The target is methylated-DNA--protein-cysteine methyltransferase from Eubacteriales.

Target sequence: MDRETGKADPKQKTGSGAAVDFYRRVGVVLRAVPEGRVVTYGQIALLCGRPKNARQVGYALRNDLSGQVPAHRVVNGQGFLSGAASFDYPGLQKQLLMDEGVAVSPDNRVDLKKFGWRNTLKDAMGFLDEFEREKI

Starting antibody Fv, numbered sequentially along each chain: VH: QVQLVQSGAEVKKPGASVKVSCKASGYSLTEYVIHWVRQAPGQGLEWMGFIHLKVPLKKYAQNFQDRVTMTRDTSISTAYMELSRLRSDDTAVYYCARLLGTLKLSGFLYWGQGTTVTVSS VL: DIVMSQSPSSLSASVGDRVTITCKSSQSLYDSVRGRNLLAWYQQKPGKSPKLLIYWASSLQSGVPDRFSGSGSGTDFTLTISSLQPEDFATYYCQQLYSGYTFGQGTKLEIK

Backbone model:
Amino acid sequence: MDRETGKADPKQKTGSGAAVDFYRRVGVVLRAVPEGRVVTYGQIALLCGRPKNARQVGYALRNDLSGQVPAHRVVNGQGFLSGAASFDYPGLQKQLLMDEGVAVSPDNRVDLKKFGWRNTLKDAMGFLDEFEREKI
Amino acid sequence: QVQLVQSGAEVKKPGASVKVSCKASGYSLTEYVIHWVRQAPGQGLEWMGFIHLKVPLKKYAQNFQDRVTMTRDTSISTAYMELSRLRSDDTAVYYCARLLGTLKLSGFLYWGQGTTVTVSS
Amino acid sequence: DIVMSQSPSSLSASVGDRVTITCKSSQSLYDSVRGRNLLAWYQQKPGKSPKLLIYWASSLQSGVPDRFSGSGSGTDFTLTISSLQPEDFATYYCQQLYSGYTFGQGTKLEIK
């Protein structure tokens, strides 16, 4: 059966290649999060074009699959440091956030209204342009 | 490229202190931790502790808790290890070493060249 | 404290031999958060700093020849050199990174 319909790239990536592309996208988005701000796993997944894949963002960070990124700036949808145990040393995520001026509550939560990164449409379009340029 | 450059050899008397430096250079993230490891002549590797170069995180191995102090100067990317009340069995090569990244716990990829400390009467 | 025990303490081998070094920990090194066994293998030559060979029990560090391999899980780990080369004569150490970063005693590999 001819799978070449005139639209698709004939060298469509396999499952592992598509996953590698997603991890690279996570890296692109996360490196754009400013110092002193936090982002949620869901927000990253959305900006990567895979809004239902927040868990895969966590997987990429836990396994260091997105390159050099400020992983400490990622919190869950409620603002909790839910990935803190994945950091190499106890308390490391909290200390890195506090060093950037992000207040962390005694129960390891960040106020997303105060410290949440609010990306612009220009940011989102810029990420899509970069994904296309890098063929990821 | 990442490099760890240590201070030079030291000769000390029992009861004195020694302070070894480890300067980190090269392409780096702001989140590097410096570990200290020593090796007595003919012996194996012994972990002493770590210090973070930016945030107030450090931990000492139990055997060294009473005698080791680790400090840093963030402006020059340098970690220091000071061992007090030296004994002859503290004669060793002292290494600084570093993990790759902050989420990996993979192993010590980068090592300094080692600093020989000799404690003799 | 996690105690790391290596065996043998020393061994003699010839170029071309298959060599196996074992490392046992006093408790499991499996980290369920990362899904990995937190064990590393190092090579050290006289007068030189240790060189990382294997991390996460079985992952080969970049630039290390593929004749080196690591296996095992939990408390029992093995470093294998499939065909020994002249440059492989050295002392080998395992290290746990689960709690307290302790090293095994070392295995000295000598030419026969």

All structures and effects on binding described here were predicted by computation, not measured in a laboratory.

## Round 1: heavy E31L and L100E

Neither heavy E31 in CDR-H1 nor heavy L100 in CDR-H3 touched the target consistently. In the computational screen, E31L with L100E was predicted to strengthen binding, and this variant became the working design.

Heavy L31 grazed target V69 and H72, and heavy K104 gained contact with target D64, although heavy E100 put a like charge near that aspartate. Heavy P56 and T102 lost some packing. These mixed changes did not clearly explain the gain.

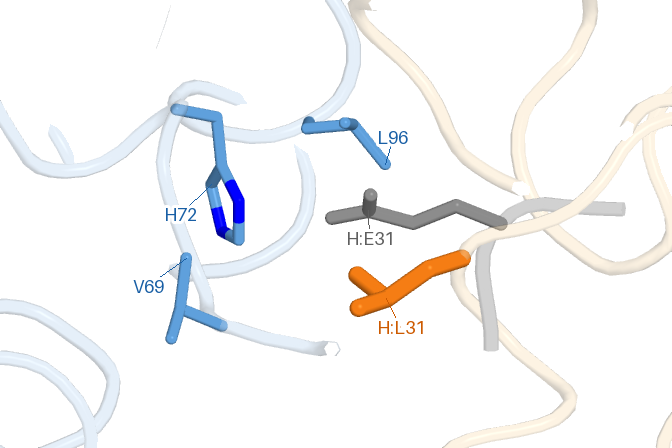
Heavy E31L near target V69, H72 and L96, with the old side chain gray, the new one orange and target residues blue. Here and below, any dashes link polar atoms that lie close in one sampled model; the description keeps to bonds found in a majority of the models.

## Round 2: heavy L31N and light V33D

Heavy L31 lay at the edge of target V69 and H72, while light V33 rested on target A85. The variant with L31N and V33D was predicted to bind far worse than the working design and was dropped.

It could not be placed reliably on the target. A carboxylate against alanine's methyl group may have shed water without gaining a partner, but the asparagine could also have contributed.

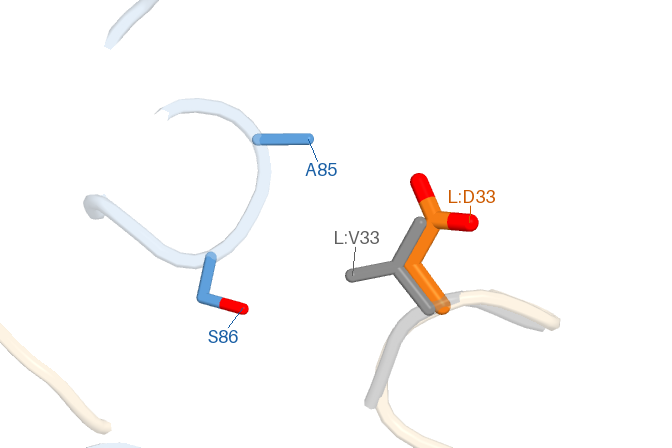
Light V33D overlaid on the earlier design's pose, beside target A85 and S86.

## Round 3: heavy Y27S and T102L

Heavy Y27 leaned on target Q68, and heavy T102 shared a backbone hydrogen bond with target D88. The prediction for Y27S with T102L was enhanced binding, and both entered the working design.

Heavy L102 kept the backbone bond and added packing against target F87, while heavy S27 only brushed Q68. Heavy P56 regained target Q95. Matching leucine with a nonpolar ring plausibly helped, though neither substitution was tested alone.

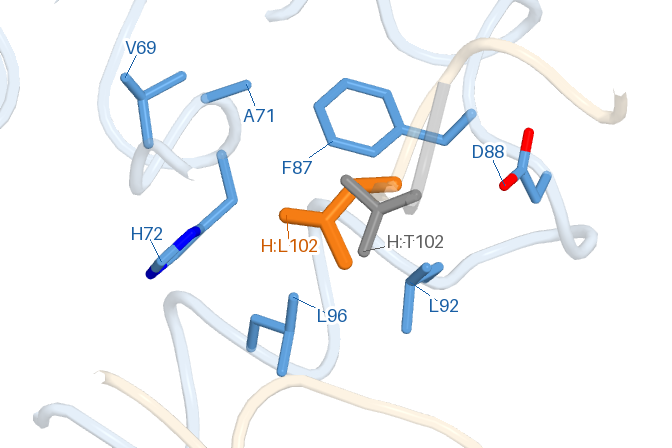
Heavy T102L among target F87, D88, L92 and L96.

## Round 4: heavy Y32T and V33M

Heavy Y32 lightly touched target Q68 and V69, and heavy V33 sat against target Y89. The computed outcome of Y32T with V33M was essentially no change in binding, so neither was kept.

Heavy T32 made no lasting contact, and heavy M33 merely skimmed target Y89 and L92. Heavy H35 lost its hydrogen bond to Y89, but new packing between heavy L102 and target L96 may have compensated.

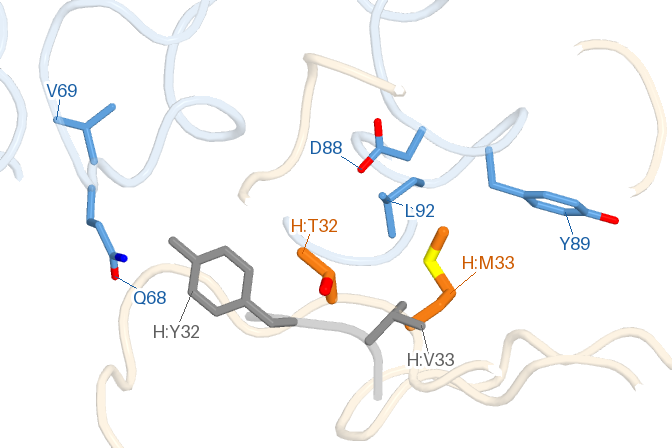
Heavy V33M and Y32T near target Q68, V69, Y89 and L92.

## Round 5: heavy K54T and E100L

Heavy K54 formed a salt bridge with target D99, whereas heavy E100 hardly reached target D64. K54T with E100L was modelled as a probable large impairment and was set aside.

No dependable pose emerged. Because the starting design had docked with leucine at heavy 100, losing the lysine's charge was the likelier cause.

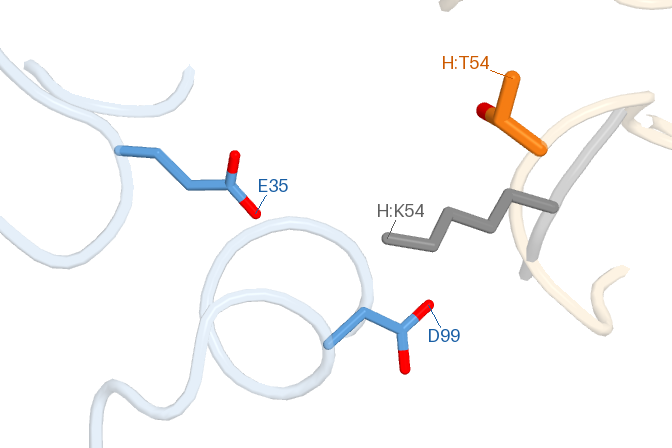
Heavy K54T with target E35 and D99.

## Round 6: heavy P56T and Y110L

Heavy P56 packed against target Q95, and heavy Y110 hydrogen-bonded to target Q68. With P56T and Y110L, the modelled complex seemed more loosely bound, and the working design stayed unchanged.

Heavy T56 made a backbone hydrogen bond with Q95, but heavy L110 lost hold of the target, and heavy L103 lost its backbone bond to target D88. These losses perhaps outweighed the gains, which included a salt bridge from heavy K104 to target D64.

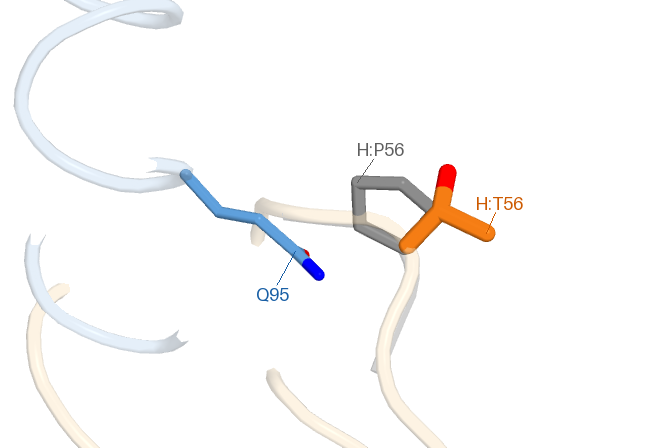
Heavy P56T beside target Q95.

## Round 7: heavy S27Y and R98T

Heavy S27 and R98 each made only glancing contact with target Q68. In the screen, S27Y with R98T was predicted to strengthen binding, and both were carried forward.

The restored tyrosine packed against Q68, while heavy T98 had no stable target contact. Heavy L102 reached target L96, heavy K104 formed a salt bridge with target D64, and light R34 bonded to the backbone of target A85, although heavy L99 left target D88 and Y89. A shorter residue at the base of CDR-H3 may have let the loop resettle, but its effect could not be separated from the tyrosine's.

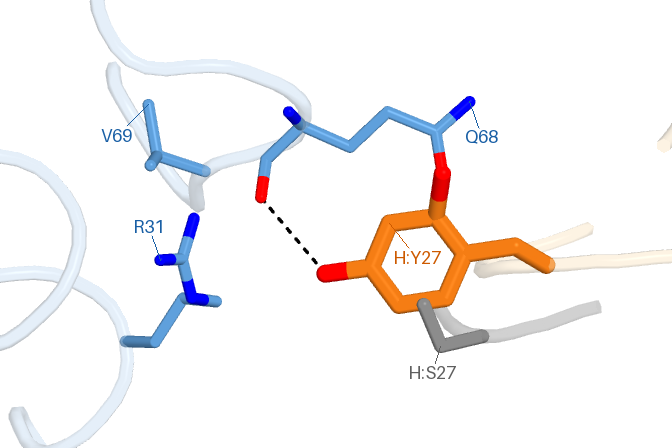
Heavy S27Y near target R31, Q68 and V69.

## Round 8: heavy T30V and light R34F

Heavy T30 grazed target L96, while light R34 hydrogen-bonded to the backbone of target A85, S86 and F87. The variant with T30V and R34F was predicted to be a much poorer binder and was discarded.

Its placement was uncertain. Phenylalanine cannot donate hydrogen bonds to backbone carbonyls as arginine does, which made R34F the stronger suspect.

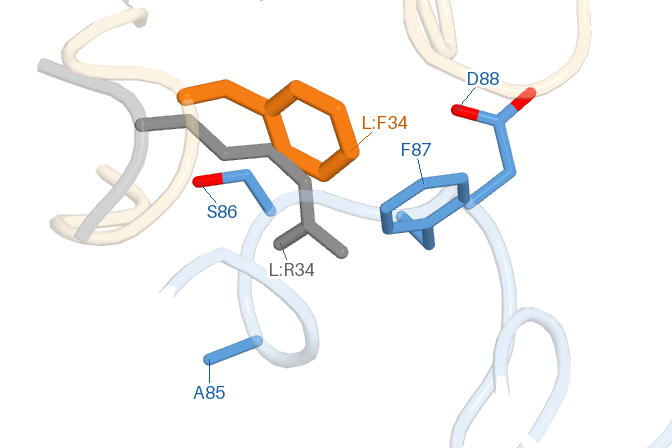
Light R34F superimposed on the earlier design's pose, with target A85 through D88.

## Round 9: heavy K54S and L103R

Heavy K54 paired with target D99, and heavy L103 nestled against target L61, S86 and F87. The prediction for K54S with L103R was sharply reduced binding, so neither was retained.

Heavy S54 lost the salt bridge. Heavy R103 still packed against L61 and F87 and hydrogen-bonded to S86, but heavy L105 lost its backbone bond to target D88. Both the missing ion pair and a charge among nonpolar neighbors could have hurt.

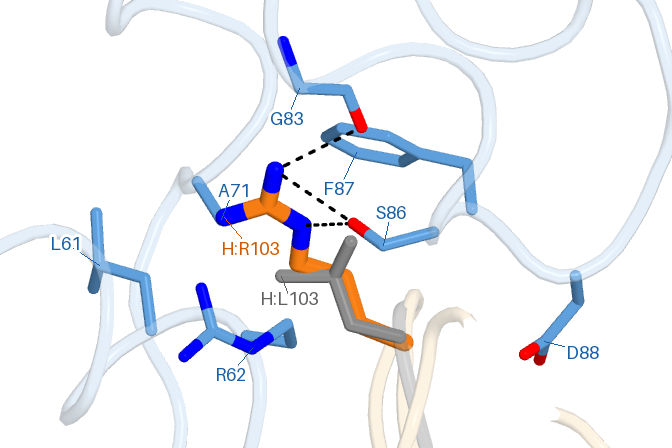
Heavy L103R among target L61, S86, F87 and D88.

## Round 10: heavy Y27W and L57P

Heavy Y27 contacted target Q68, and heavy L57 covered target L92 and Q95. The computed outcome of Y27W with L57P was a large loss of binding, and the pair was rejected.

Heavy W27 shifted to target R31, and heavy P57 traded L92 for target Y89. Heavy V33 and H35 both lost Y89. That disruption probably cost more than a new salt bridge between heavy K54 and target E35 returned.

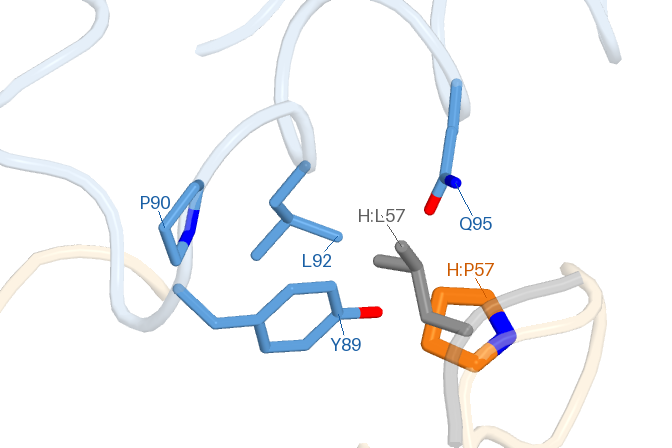
Heavy L57P near target Y89, P90, L92 and Q95.

## Round 11: light R34H and Y101S

Light R34 held the target backbone from A85 to F87, while light Y101 brushed target D88 and Y89. R34H with Y101S was modelled as a probable severe impairment and was not adopted.

Light H34 packed against target R62 and S86 but kept backbone bonding only to S86, and light S101 had no persistent contact. Histidine was probably too short to replace arginine's network, though heavy H35 also lost packing against Y89.

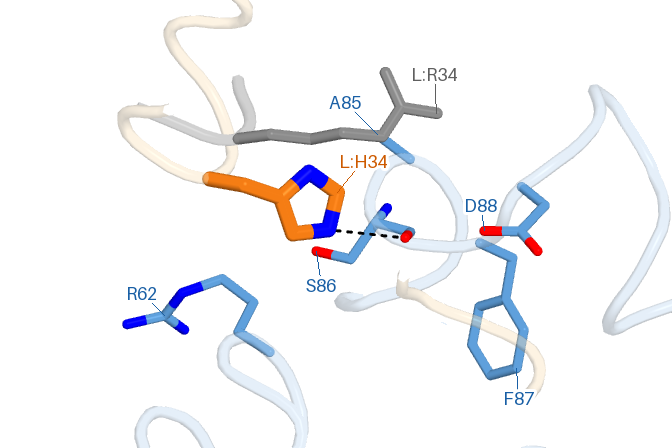
Light R34H beside target R62, A85, S86 and F87.

## Round 12: heavy L102P and L103R

Heavy L102 lay against target F87 and L96, and heavy L103 against target L61, S86 and F87. With L102P and L103R, the predicted complex seemed far more loosely bound, so both leucines stayed.

Heavy P102 preserved the backbone bond to target D88 but lost the packing. Heavy R103 contacted target L61, A71, F87 and D88, while heavy L105 lost its backbone bond to D88, as in round 9. New polar contacts apparently could not replace the leucines' fit.

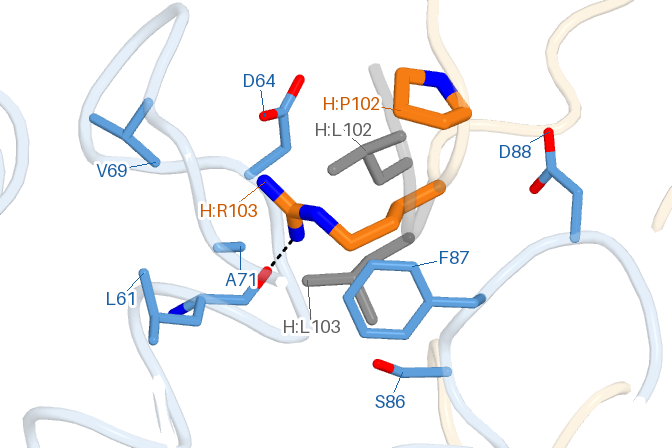
Heavy L103R and L102P near target L61, A71, F87 and D88.

## Round 13: heavy K104D and L105R

Heavy K104 and L105 both made backbone hydrogen bonds to target D88, and K104 also paired with target D64. K104D with L105R was predicted to weaken binding greatly and was dropped.

There was no trustworthy pose to inspect. An aspartate near two target acids would likely be repelled, although losing the leucine may also have mattered.

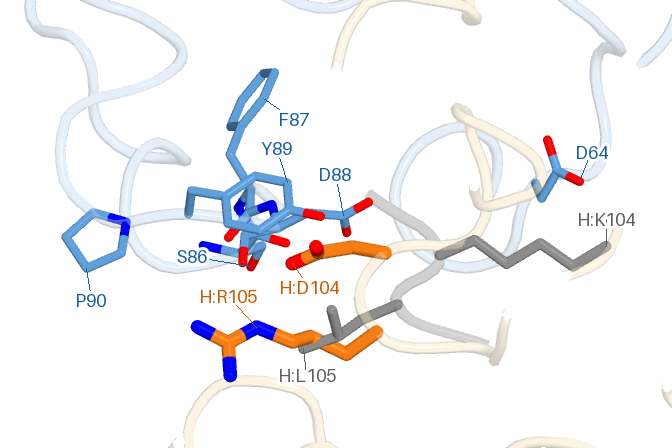
Heavy K104D and L105R laid onto the earlier design's pose, near target D64, D88 and Y89.

## Round 14: heavy L31D and K104V

Heavy L31 by now rested on target L96, and heavy K104 bridged to target D64. The variant with L31D and K104V was predicted to bind worse than the working design and was not kept.

Heavy D31 fell out of contact. Heavy V104 still touched D64 and kept the backbone bond to target D88, which may have limited the cost of losing the salt bridge and the leucine's packing.

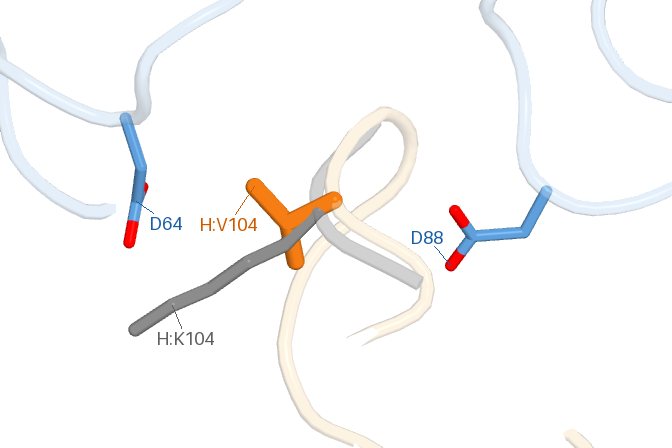
Heavy K104V with target D64 and D88.

## Round 15: heavy K54S and L105K

Heavy K54 engaged target D99, while heavy L105 packed against and bonded to target D88. The prediction for K54S with L105K was greatly reduced binding, leaving the working design in place.

The binding geometry was unresolved. A lysine beside D88 might look complementary, but it apparently could not offset removal of the leucine and of D99's partner.

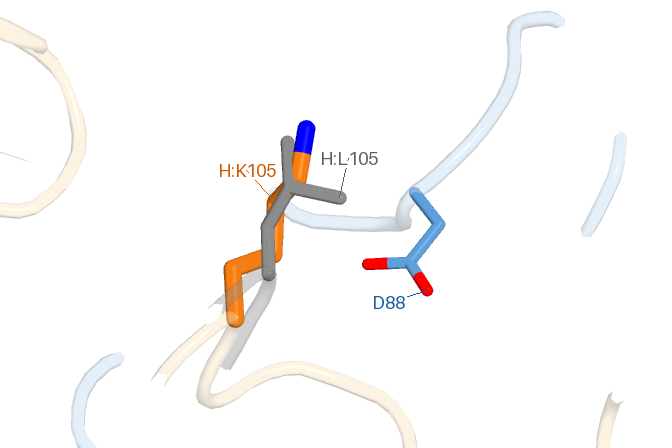
Heavy L105K beside target D88.

## Round 16: heavy V55T and L103W

Heavy V55 sat on the target helix at Q95, L96 and D99, and heavy L103 against target L61, S86 and F87. The computed outcome of V55T with L103W was a major loss of binding, and neither advanced.

No convincing arrangement was found. Tryptophan may have been too bulky, while threonine may have put a hydroxyl where a methyl fitted better.

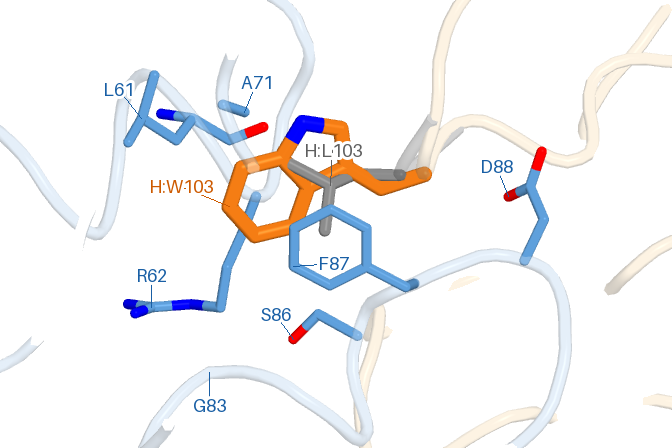
Heavy L103W among target L61, A71, S86 and F87.

## Round 17: heavy V55H and light R34N

Heavy V55 touched target Q95, L96 and D99, and light R34 bonded along the target backbone from A85 to F87. V55H with R34N was modelled as a probable large impairment and was set aside.

The complex had no well-defined pose. Histidine may have crowded the helix, and asparagine probably lacked arginine's reach.

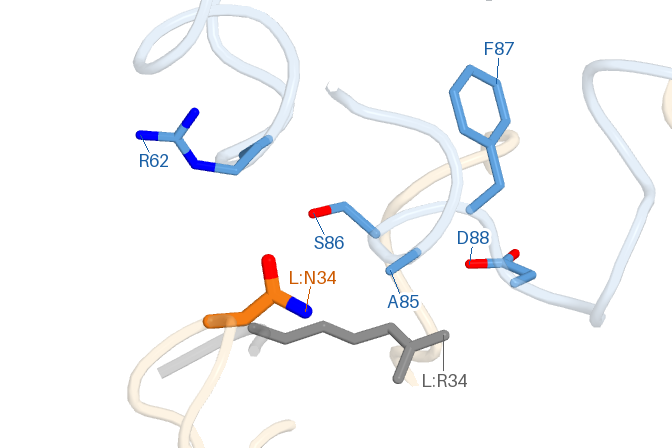
Light R34N overlaid on the earlier design's pose, near target A85, S86 and F87.

## What the predictions favored

The best design was the one from round 7, differing from the start by heavy E31L, R98T, L100E and T102L. It was predicted to bind far better than the start, with moderate confidence in its interface.

Final sequence: VH: QVQLVQSGAEVKKPGASVKVSCKASGYSLTLYVIHWVRQAPGQGLEWMGFIHLKVPLKKYAQNFQDRVTMTRDTSISTAYMELSRLRSDDTAVYYCATLEGLLKLSGFLYWGQGTTVTVSS VL: DIVMSQSPSSLSASVGDRVTITCKSSQSLYDSVRGRNLLAWYQQKPGKSPKLLIYWASSLQSGVPDRFSGSGSGTDFTLTISSLQPEDFATYYCQQLYSGYTFGQGTKLEIK

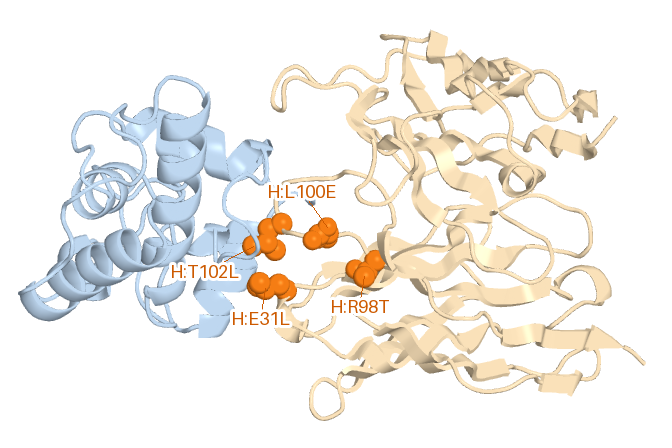
The final complex, with the target pale blue, the binder pale orange and side chains that differ from the start as orange spheres.

The predictions favored a binder centered on target A85 through Y89. The backbone of heavy 102, 104 and 105 bonded to target D88, leucines at heavy 102 and 103 covered target F87, and heavy V33, H35 and F50 surrounded target Y89. Light 34 appeared to need arginine's long reach and hydrogen-bond donors.

Around this center, the models preferred lysines at heavy 54 and 104, opposite target D99 and D64, and aliphatic side chains at heavy 31, 55 and 57 along the target helix bearing L92, Q95 and L96.

They disfavored removing those positive charges, adding acids at heavy 31, heavy 104 or light 33, and placing proline at heavy 57 or 102. Charge or bulk at heavy 103, positive charge at heavy 105 and polar residues at heavy 55 also fared poorly. Because substitutions always came in pairs, each preference remained an inference, best supported at heavy 54, heavy 103 and light 34.